Scientist: The binder covers a mixed surface on its target, a DUF771 domain-containing protein from Lactobacillaceae: aromatic rings and polar side chains, contributed by helices and neighbouring loops.

The target sequence is MPRTKLQNQLEFPKVPEFVRPDLYGITWGLSEVSKMVKRDTKFVSKYVLKPNRRVLDVKYGGPVKFPAASNDEKSNAPYKIQAREIAFWIDQNWSKIQGKGWD

The starting minibinder, with 66 residues, is MSREEKMEMTLEIIERSAEMIEGAIVLARETESSEDRRRYIRLMRLSARNIADNLERLERLERAGQ

This is the structural model for those sequences.
């Protein structure tokens, strides 16, 4: 029987211990990610986090707790993001995230 | 952002990618796990590609200021 664990898995990578030790145990919101990439929070939400939800969402083993959305109630739950893990991912995907208009 | 700010951000990415390669080399030397060693080698390869991509960006930014 072939191992199915490897098929169709978009797993968030293990972050080596030496990466960004300054961020151990730190939780970020959108504002901190915004400061890192020097783009506003709308950019971060729409073009960095949401398009990559399949790998980034805590539901799939990633570092981002996405807020719930509801038409019937105020949604003010913030993003809760493991800082070290998202910073690593952003660095490894920088060119894809920034797009052509930045250049 | 200004061209100077974009250049500084690009340099920071290159710097952090180089640090990732350096650290991954240390871990690859230390580990007895073939699986982990392959993971560290892949990290080195990806970080090197990131450096190359961002060096090209740095060159484009430099030309834009001429």
């Amino acid at each position: 029987m072939p191992r199915t664990k490897l098929q169709n898995q978009l797993e968030f990578p293990k972050v080596p211990e030496f990466v960004r030790p300054d961020l151990y145990g730190i939780t970020w919101g959108l504002s901190e990610v915004s400061k890192m990439v020097k783009r506003d929070t709308k950019f971060v939400s729409k073009y960095v986090l949401k398009p990559n939800r399949r790998v980034l969402d805590v539901k799939y083993g990633g570092p981002v707790k996405f807020p719930a959305a509801s038409n019937d109630e105020k949604s003010n739950a913030p993003y809760k993001i493991q800082a070290r893990e998202i910073a690593f991912w952003i660095d490894q995907n920088w060119s894809k995230i920034q797009g052509k208009g930045w250049d | 952002m200004s061209r100077e700010e974009k250049m500084e951000m690009t340099l920071e990415i290159i710097e952090r990618s180089a640090e990732m390669i350096e650290g991954a080399i240390v871990l690859a030397r230390e580990t007895e796990s073939s699986e982990d060693r392959r993971r560290y080698i892949r990290l080195m390869r990806l970080s090197a590609r990131n450096i190359a991509d961002n060096l090209e960006r740095l060159e484009r930014l430099e030309r834009a200021g001429q």

Colleague: The structures here are all computed, and each effect on binding is a judgement from the modelled interface, not a measurement. Each design is compared with the parent, meaning the best design so far.

Scientist: I'm thinking about p.Leu43Gln for the binder. Is it worth it?

Colleague: Probably not; binding is predicted to fall. Leu43, on the binder's second helix, rests against target Pro16 and Phe88. Glutamine puts a polar amide by those nonpolar rings, which is likely a poor match. The variant cannot be placed reliably, so its contacts are unknown.

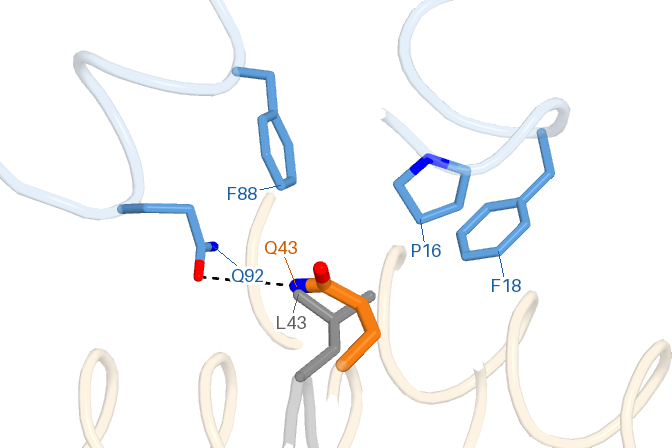
Binder p.Leu43Gln near target Pro16, Phe18, Phe88 and Gln92, with the old side chain gray, the new one orange and target residues blue. These views use one predicted model apiece and draw its polar contacts as dashes; some don't hold up in repeat predictions, and the text doesn't count them.

Scientist: Suppose I introduce p.Ser47His. What happens to binding?

Colleague: It is predicted to decrease. Binder Ser47, a turn further along, only grazes target Gln92. A histidine ring may be too bulky there, though the modelled complex is too uncertain to show it.

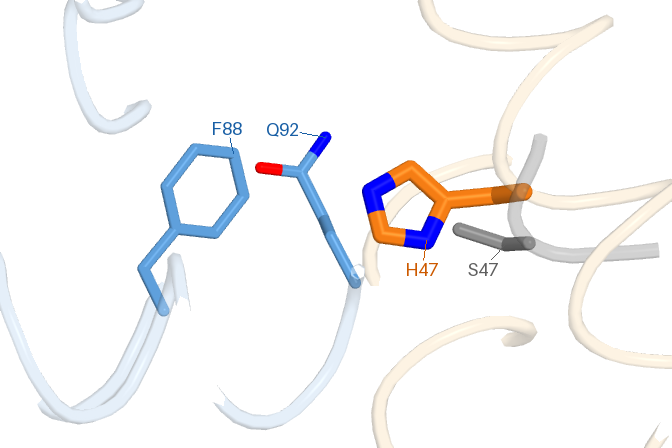
Binder p.Ser47His beside target Phe88 and Gln92.

Scientist: Is p.Arg16Pro a gain-of-affinity substitution?

Colleague: No, predicted affinity drops sharply. Arg16, on the binder's first helix, forms a salt bridge with target Asp91, despite the like charge of target Arg20 nearby. Proline removes the charge and tends to disrupt helices. Either could matter, and no dependable pose emerges.

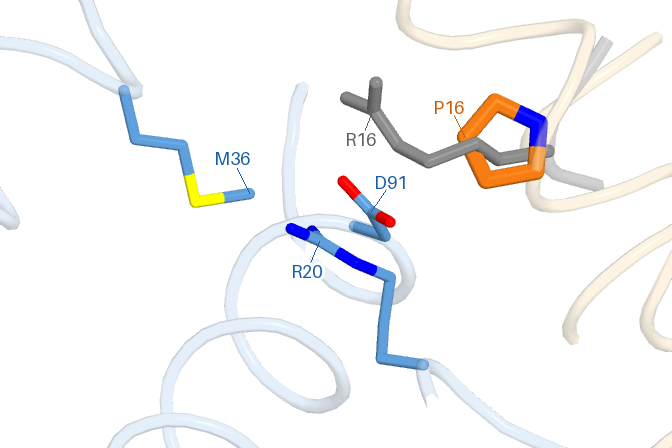
Binder p.Arg16Pro laid onto the parent's pose, with target Arg20, Met36 and Asp91.

Scientist: Would p.Ala24Met be worthwhile?

Colleague: Not for binding; little change is expected. Ala24, on the first helix, just brushes target Phe18. Methionine reaches both Pro16 and Phe18, and binder Asp53 picks up target Ser95. The extra contact brings no clear benefit, so the parent keeps alanine.

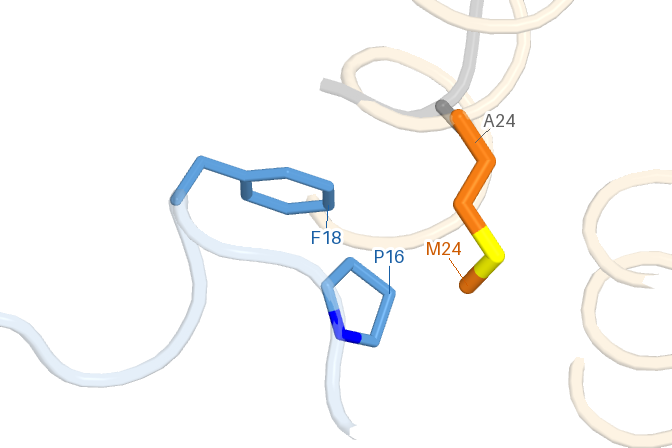
Binder p.Ala24Met next to target Pro16 and Phe18.

Scientist: What happens with p.Arg16Gln?

Colleague: Computed binding decreases steeply, and the binder's placement becomes uncertain. Glutamine suits a helix but cannot form the salt bridge to target Asp91. Since both glutamine and proline fare badly, I infer that arginine's charge and reach matter here.

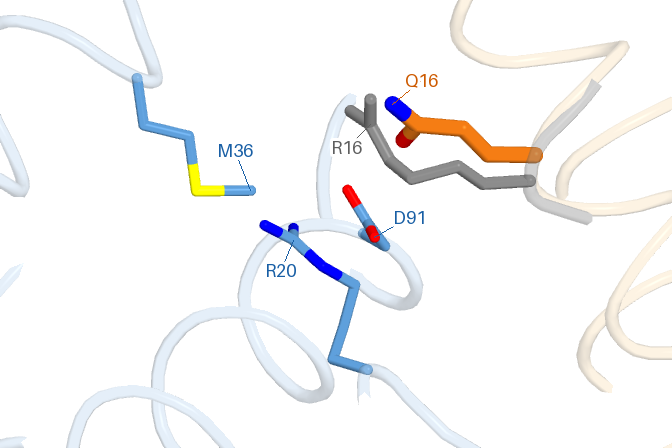
Binder p.Arg16Gln with target Arg20, Met36 and Asp91.

Scientist: Does p.Ala24Gln improve affinity?

Colleague: No, it reduces predicted affinity. There is no trustworthy pose, but the region by target Phe18 accommodates the similarly sized methionine, so polarity is a likelier problem than bulk.

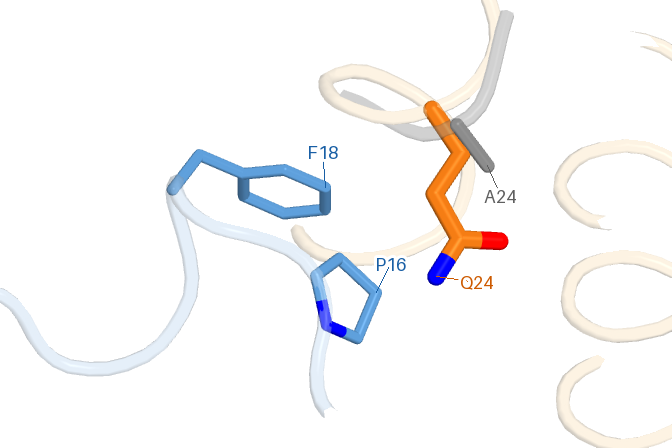
Binder p.Ala24Gln near target Pro16 and Phe18.

Scientist: Is p.Lys6Arg worth making?

Colleague: Not for binding, which is expected to stay about level. Lys6, early in the first helix, lies against target Trp102 and hydrogen-bonds to its backbone. Arginine keeps the charge but only skims Trp102 and Asp103, while binder Met20 gains contact with target Gln92. That hydrogen bond appears dispensable, and the parent is unchanged.

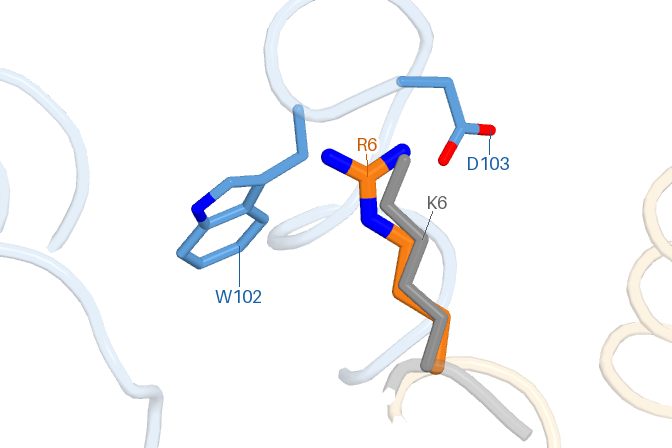
Binder p.Lys6Arg alongside target Trp102 and Asp103.

Scientist: If I introduce p.Ala24Arg, how does binding respond?

Colleague: It falls heavily in the prediction. A long, charged side chain replaces the small methyl group beside target Phe18. That fits the idea that this patch disfavors polar groups, though the variant has no settled pose to confirm it.

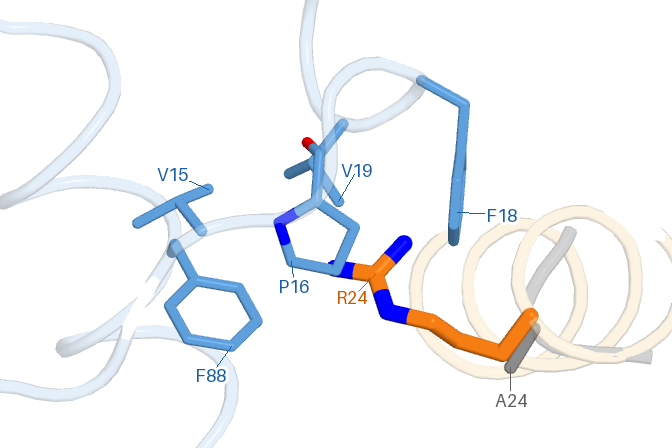
Binder p.Ala24Arg laid onto the parent's pose, with target Val15, Pro16, Phe18, Val19 and Phe88.

Scientist: Does p.Asn54Gln gain affinity?

Colleague: Yes, predicted affinity improves. Asn54, on the second helix, hardly reaches target Trp94 and Ser95. Glutamine carries the same amide one carbon further out and hydrogen-bonds to Ser95, so reach plausibly explains the gain. Binder Leu27 also meets target Glu17. This design becomes the parent.

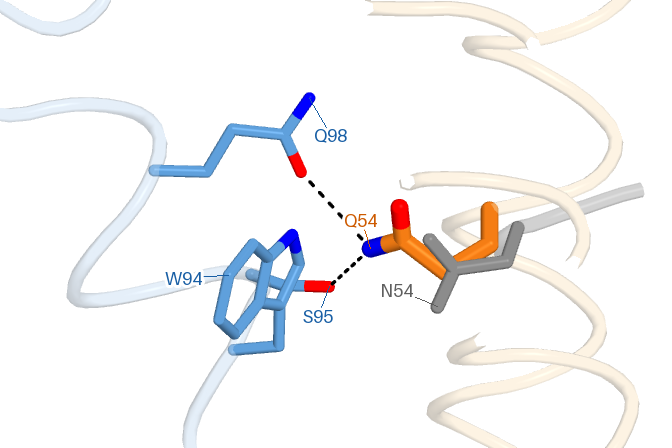
Binder p.Asn54Gln with target Trp94, Ser95 and Gln98.

Scientist: Is p.Leu43Gln worth trying on this parent?

Colleague: Probably not; weaker binding is predicted again. This time the contacts can be read. Glutamine still touches target Pro16 and hydrogen-bonds to the backbone of target Lys14, but gives up leucine's contact with Phe88. Binder Leu27 also leaves target Glu17. The hydrogen bond apparently does not repay the lost hydrophobic packing.

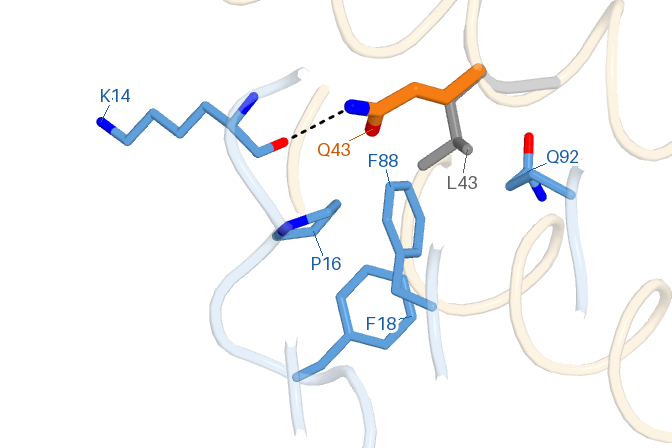
Binder p.Leu43Gln among target Lys14, Pro16, Phe18, Phe88 and Gln92.

Scientist: What does p.Lys6Pro do to binding?

Colleague: Modelled binding decreases. In this parent, Lys6 only lightly touches target Trp102 and Asp103, and proline makes no lasting contact. Binder Met1 loses target Lys38 and Trp102, and Leu27 loses Glu17, although binder Glu5 gains Lys38. Since arginine is tolerated here, proline may be unsettling the start of the helix, or the positive charge may be missed.

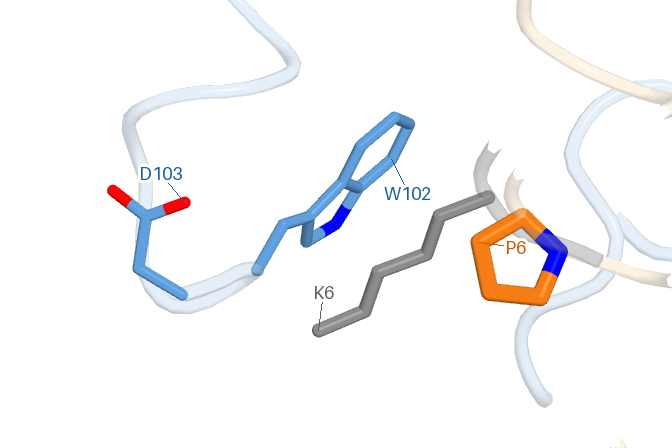
Binder p.Lys6Pro near target Trp102 and Asp103.

Scientist: Does p.Gly23Glu raise affinity?

Colleague: No, a large loss is predicted. Gly23, on the first helix, makes glancing contact with target Phe18. Glutamate may crowd that ring or leave a charge poorly solvated beside it. With the pose unresolved, I can't separate the two.

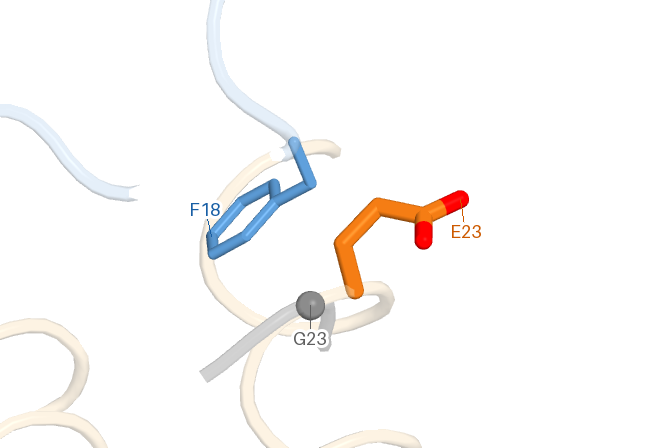
Binder p.Gly23Glu beside target Phe18.

Scientist: I'm thinking about p.Ala24Pro. Any benefit?

Colleague: Probably not; binding is expected to fall a long way, and the placement is unreliable. Proline is nonpolar, but it lacks the backbone hydrogen a helix needs, so it may distort the stretch facing target Phe18. Position 24 seems to need both a nonpolar side chain and an intact helix.

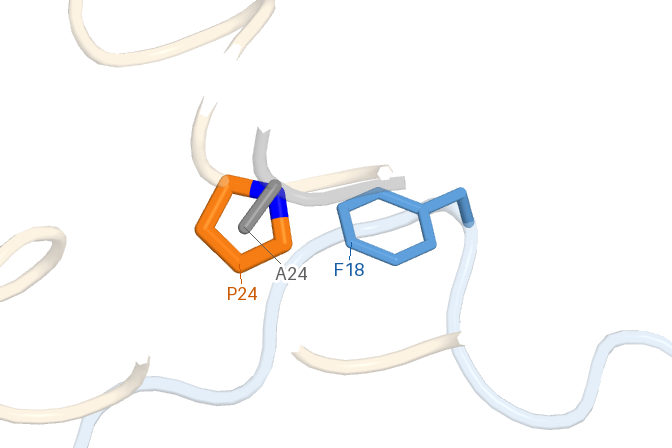
Binder p.Ala24Pro next to target Phe18.

Scientist: Say I introduce p.Thr10Arg. What happens?

Colleague: Predicted binding increases. Thr10, on the first helix, has no stable partner on the target, whereas arginine reaches Asp103 and forms a salt bridge. Binder Leu43 also gains target Gln92. In exchange, binder Met1 loses Trp102, Leu27 loses Glu17, and Gln54 loses its hydrogen bond to Ser95. The new charge pair probably outweighs those losses. This is now the parent, carrying Arg10 and Gln54.

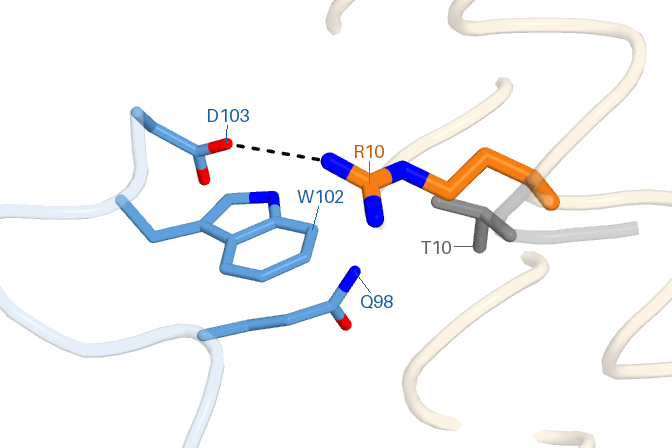
Binder p.Thr10Arg with target Gln98, Trp102 and Asp103.

Scientist: Is p.Ile13Lys a gain-of-affinity substitution?

Colleague: No, it greatly reduces computed affinity. Ile13, a turn along the same helix, sits against target Trp94. Lysine likely trades a snug hydrophobic contact for a charge that is costly to bury, although no clear binding arrangement emerges.

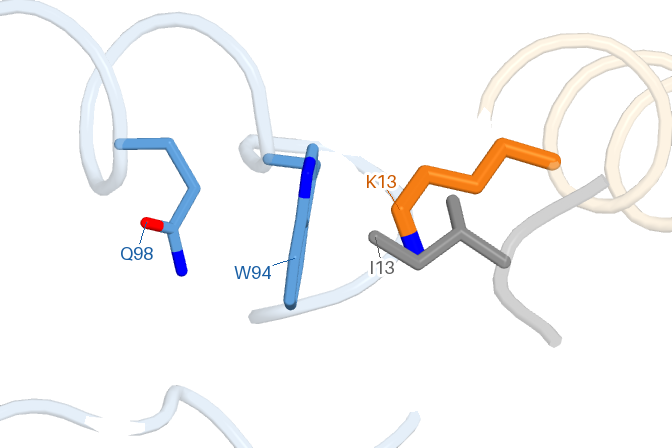
Binder p.Ile13Lys by target Trp94 and Gln98.

Scientist: Would p.Leu43Met be worth it?

Colleague: Probably, yes. A large gain in binding is predicted. In this parent, Leu43 contacts target Phe88 and Gln92. Methionine keeps both and extends to Pro16 and Phe18. Binder Leu27 also gains target Pro16, while binder Leu46 settles against Gln92 and Ser47 hydrogen-bonds to it. A flexible, unbranched side chain seems to fill this site better, and the results with glutamine suggest it must be nonpolar too. This design becomes the parent.

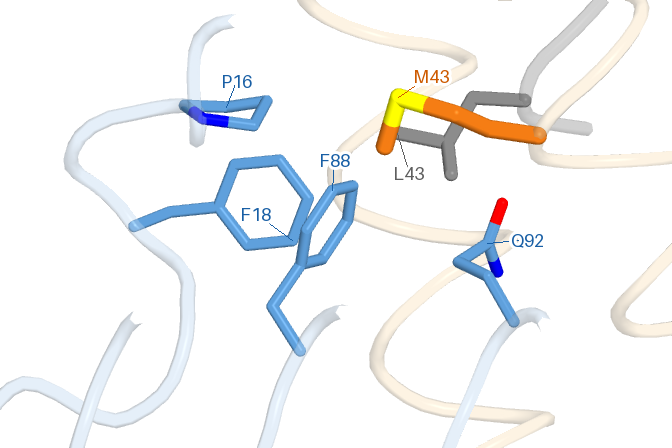
Binder p.Leu43Met among target Pro16, Phe18, Phe88 and Gln92.

Scientist: What happens to binding with p.Asn50Tyr?

Colleague: The prediction is a steep decrease. Asn50, on the second helix, hydrogen-bonds to the backbone of target Asp91 and lies against Trp94. Tyrosine probably cannot fit so close to the target helix or reproduce that bond, but its pose is too doubtful to be sure.

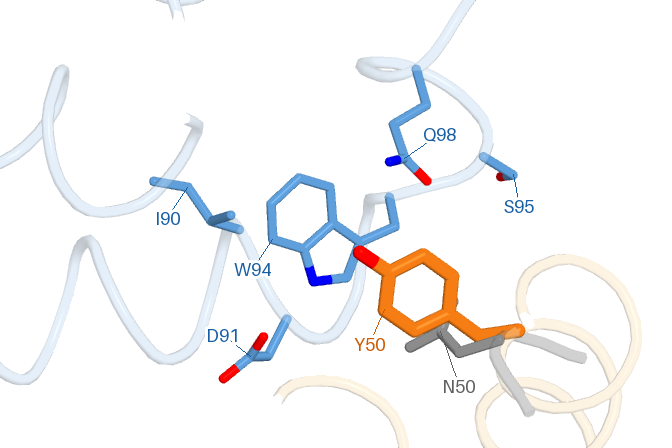
Binder p.Asn50Tyr laid onto the parent's pose, with target Ile90, Asp91, Trp94, Ser95 and Gln98.

Scientist: Which design is best overall?

Colleague: The one combining p.Thr10Arg, p.Leu43Met and p.Asn54Gln. It is predicted to bind far better than the starting design, and its interface is modelled with confidence.

Its sequence is MSREEKMEMRLEIIERSAEMIEGAIVLARETESSEDRRRYIRMMRLSARNIADQLERLERLERAGQ

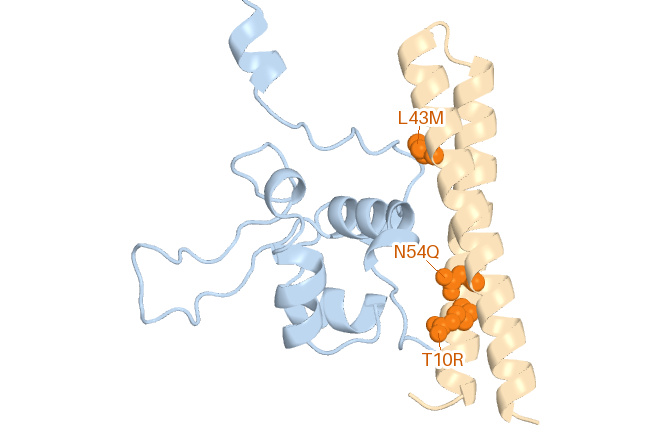
The final complex, with the target pale blue, the binder pale orange and the side chains that differ from the start as orange spheres.

Scientist: So what does this target want from a binder?

Colleague: The predictions favor nonpolar side chains against its rings. Binder Met43, Met20 and Leu27 cover the patch formed by target Pro16, Phe18 and Phe88, while Ile13 and Met9 lie against Trp94. They also favor long, positive side chains at its aspartates: binder Arg16 pairs with Asp91, and Arg10 joins Arg57 and Arg60 at Asp103.

Between these sites, modestly sized polar residues fit. Binder Ser47 hydrogen-bonds to target Gln92, Asn50 to the backbone of Asp91, and Gln54 to Gln98 in the final design.

On the binder, the predictions argue against charged or polar replacements at positions 13, 23, 24 and 43, rings at 47 and 50, giving up Arg16, and proline in the first helix.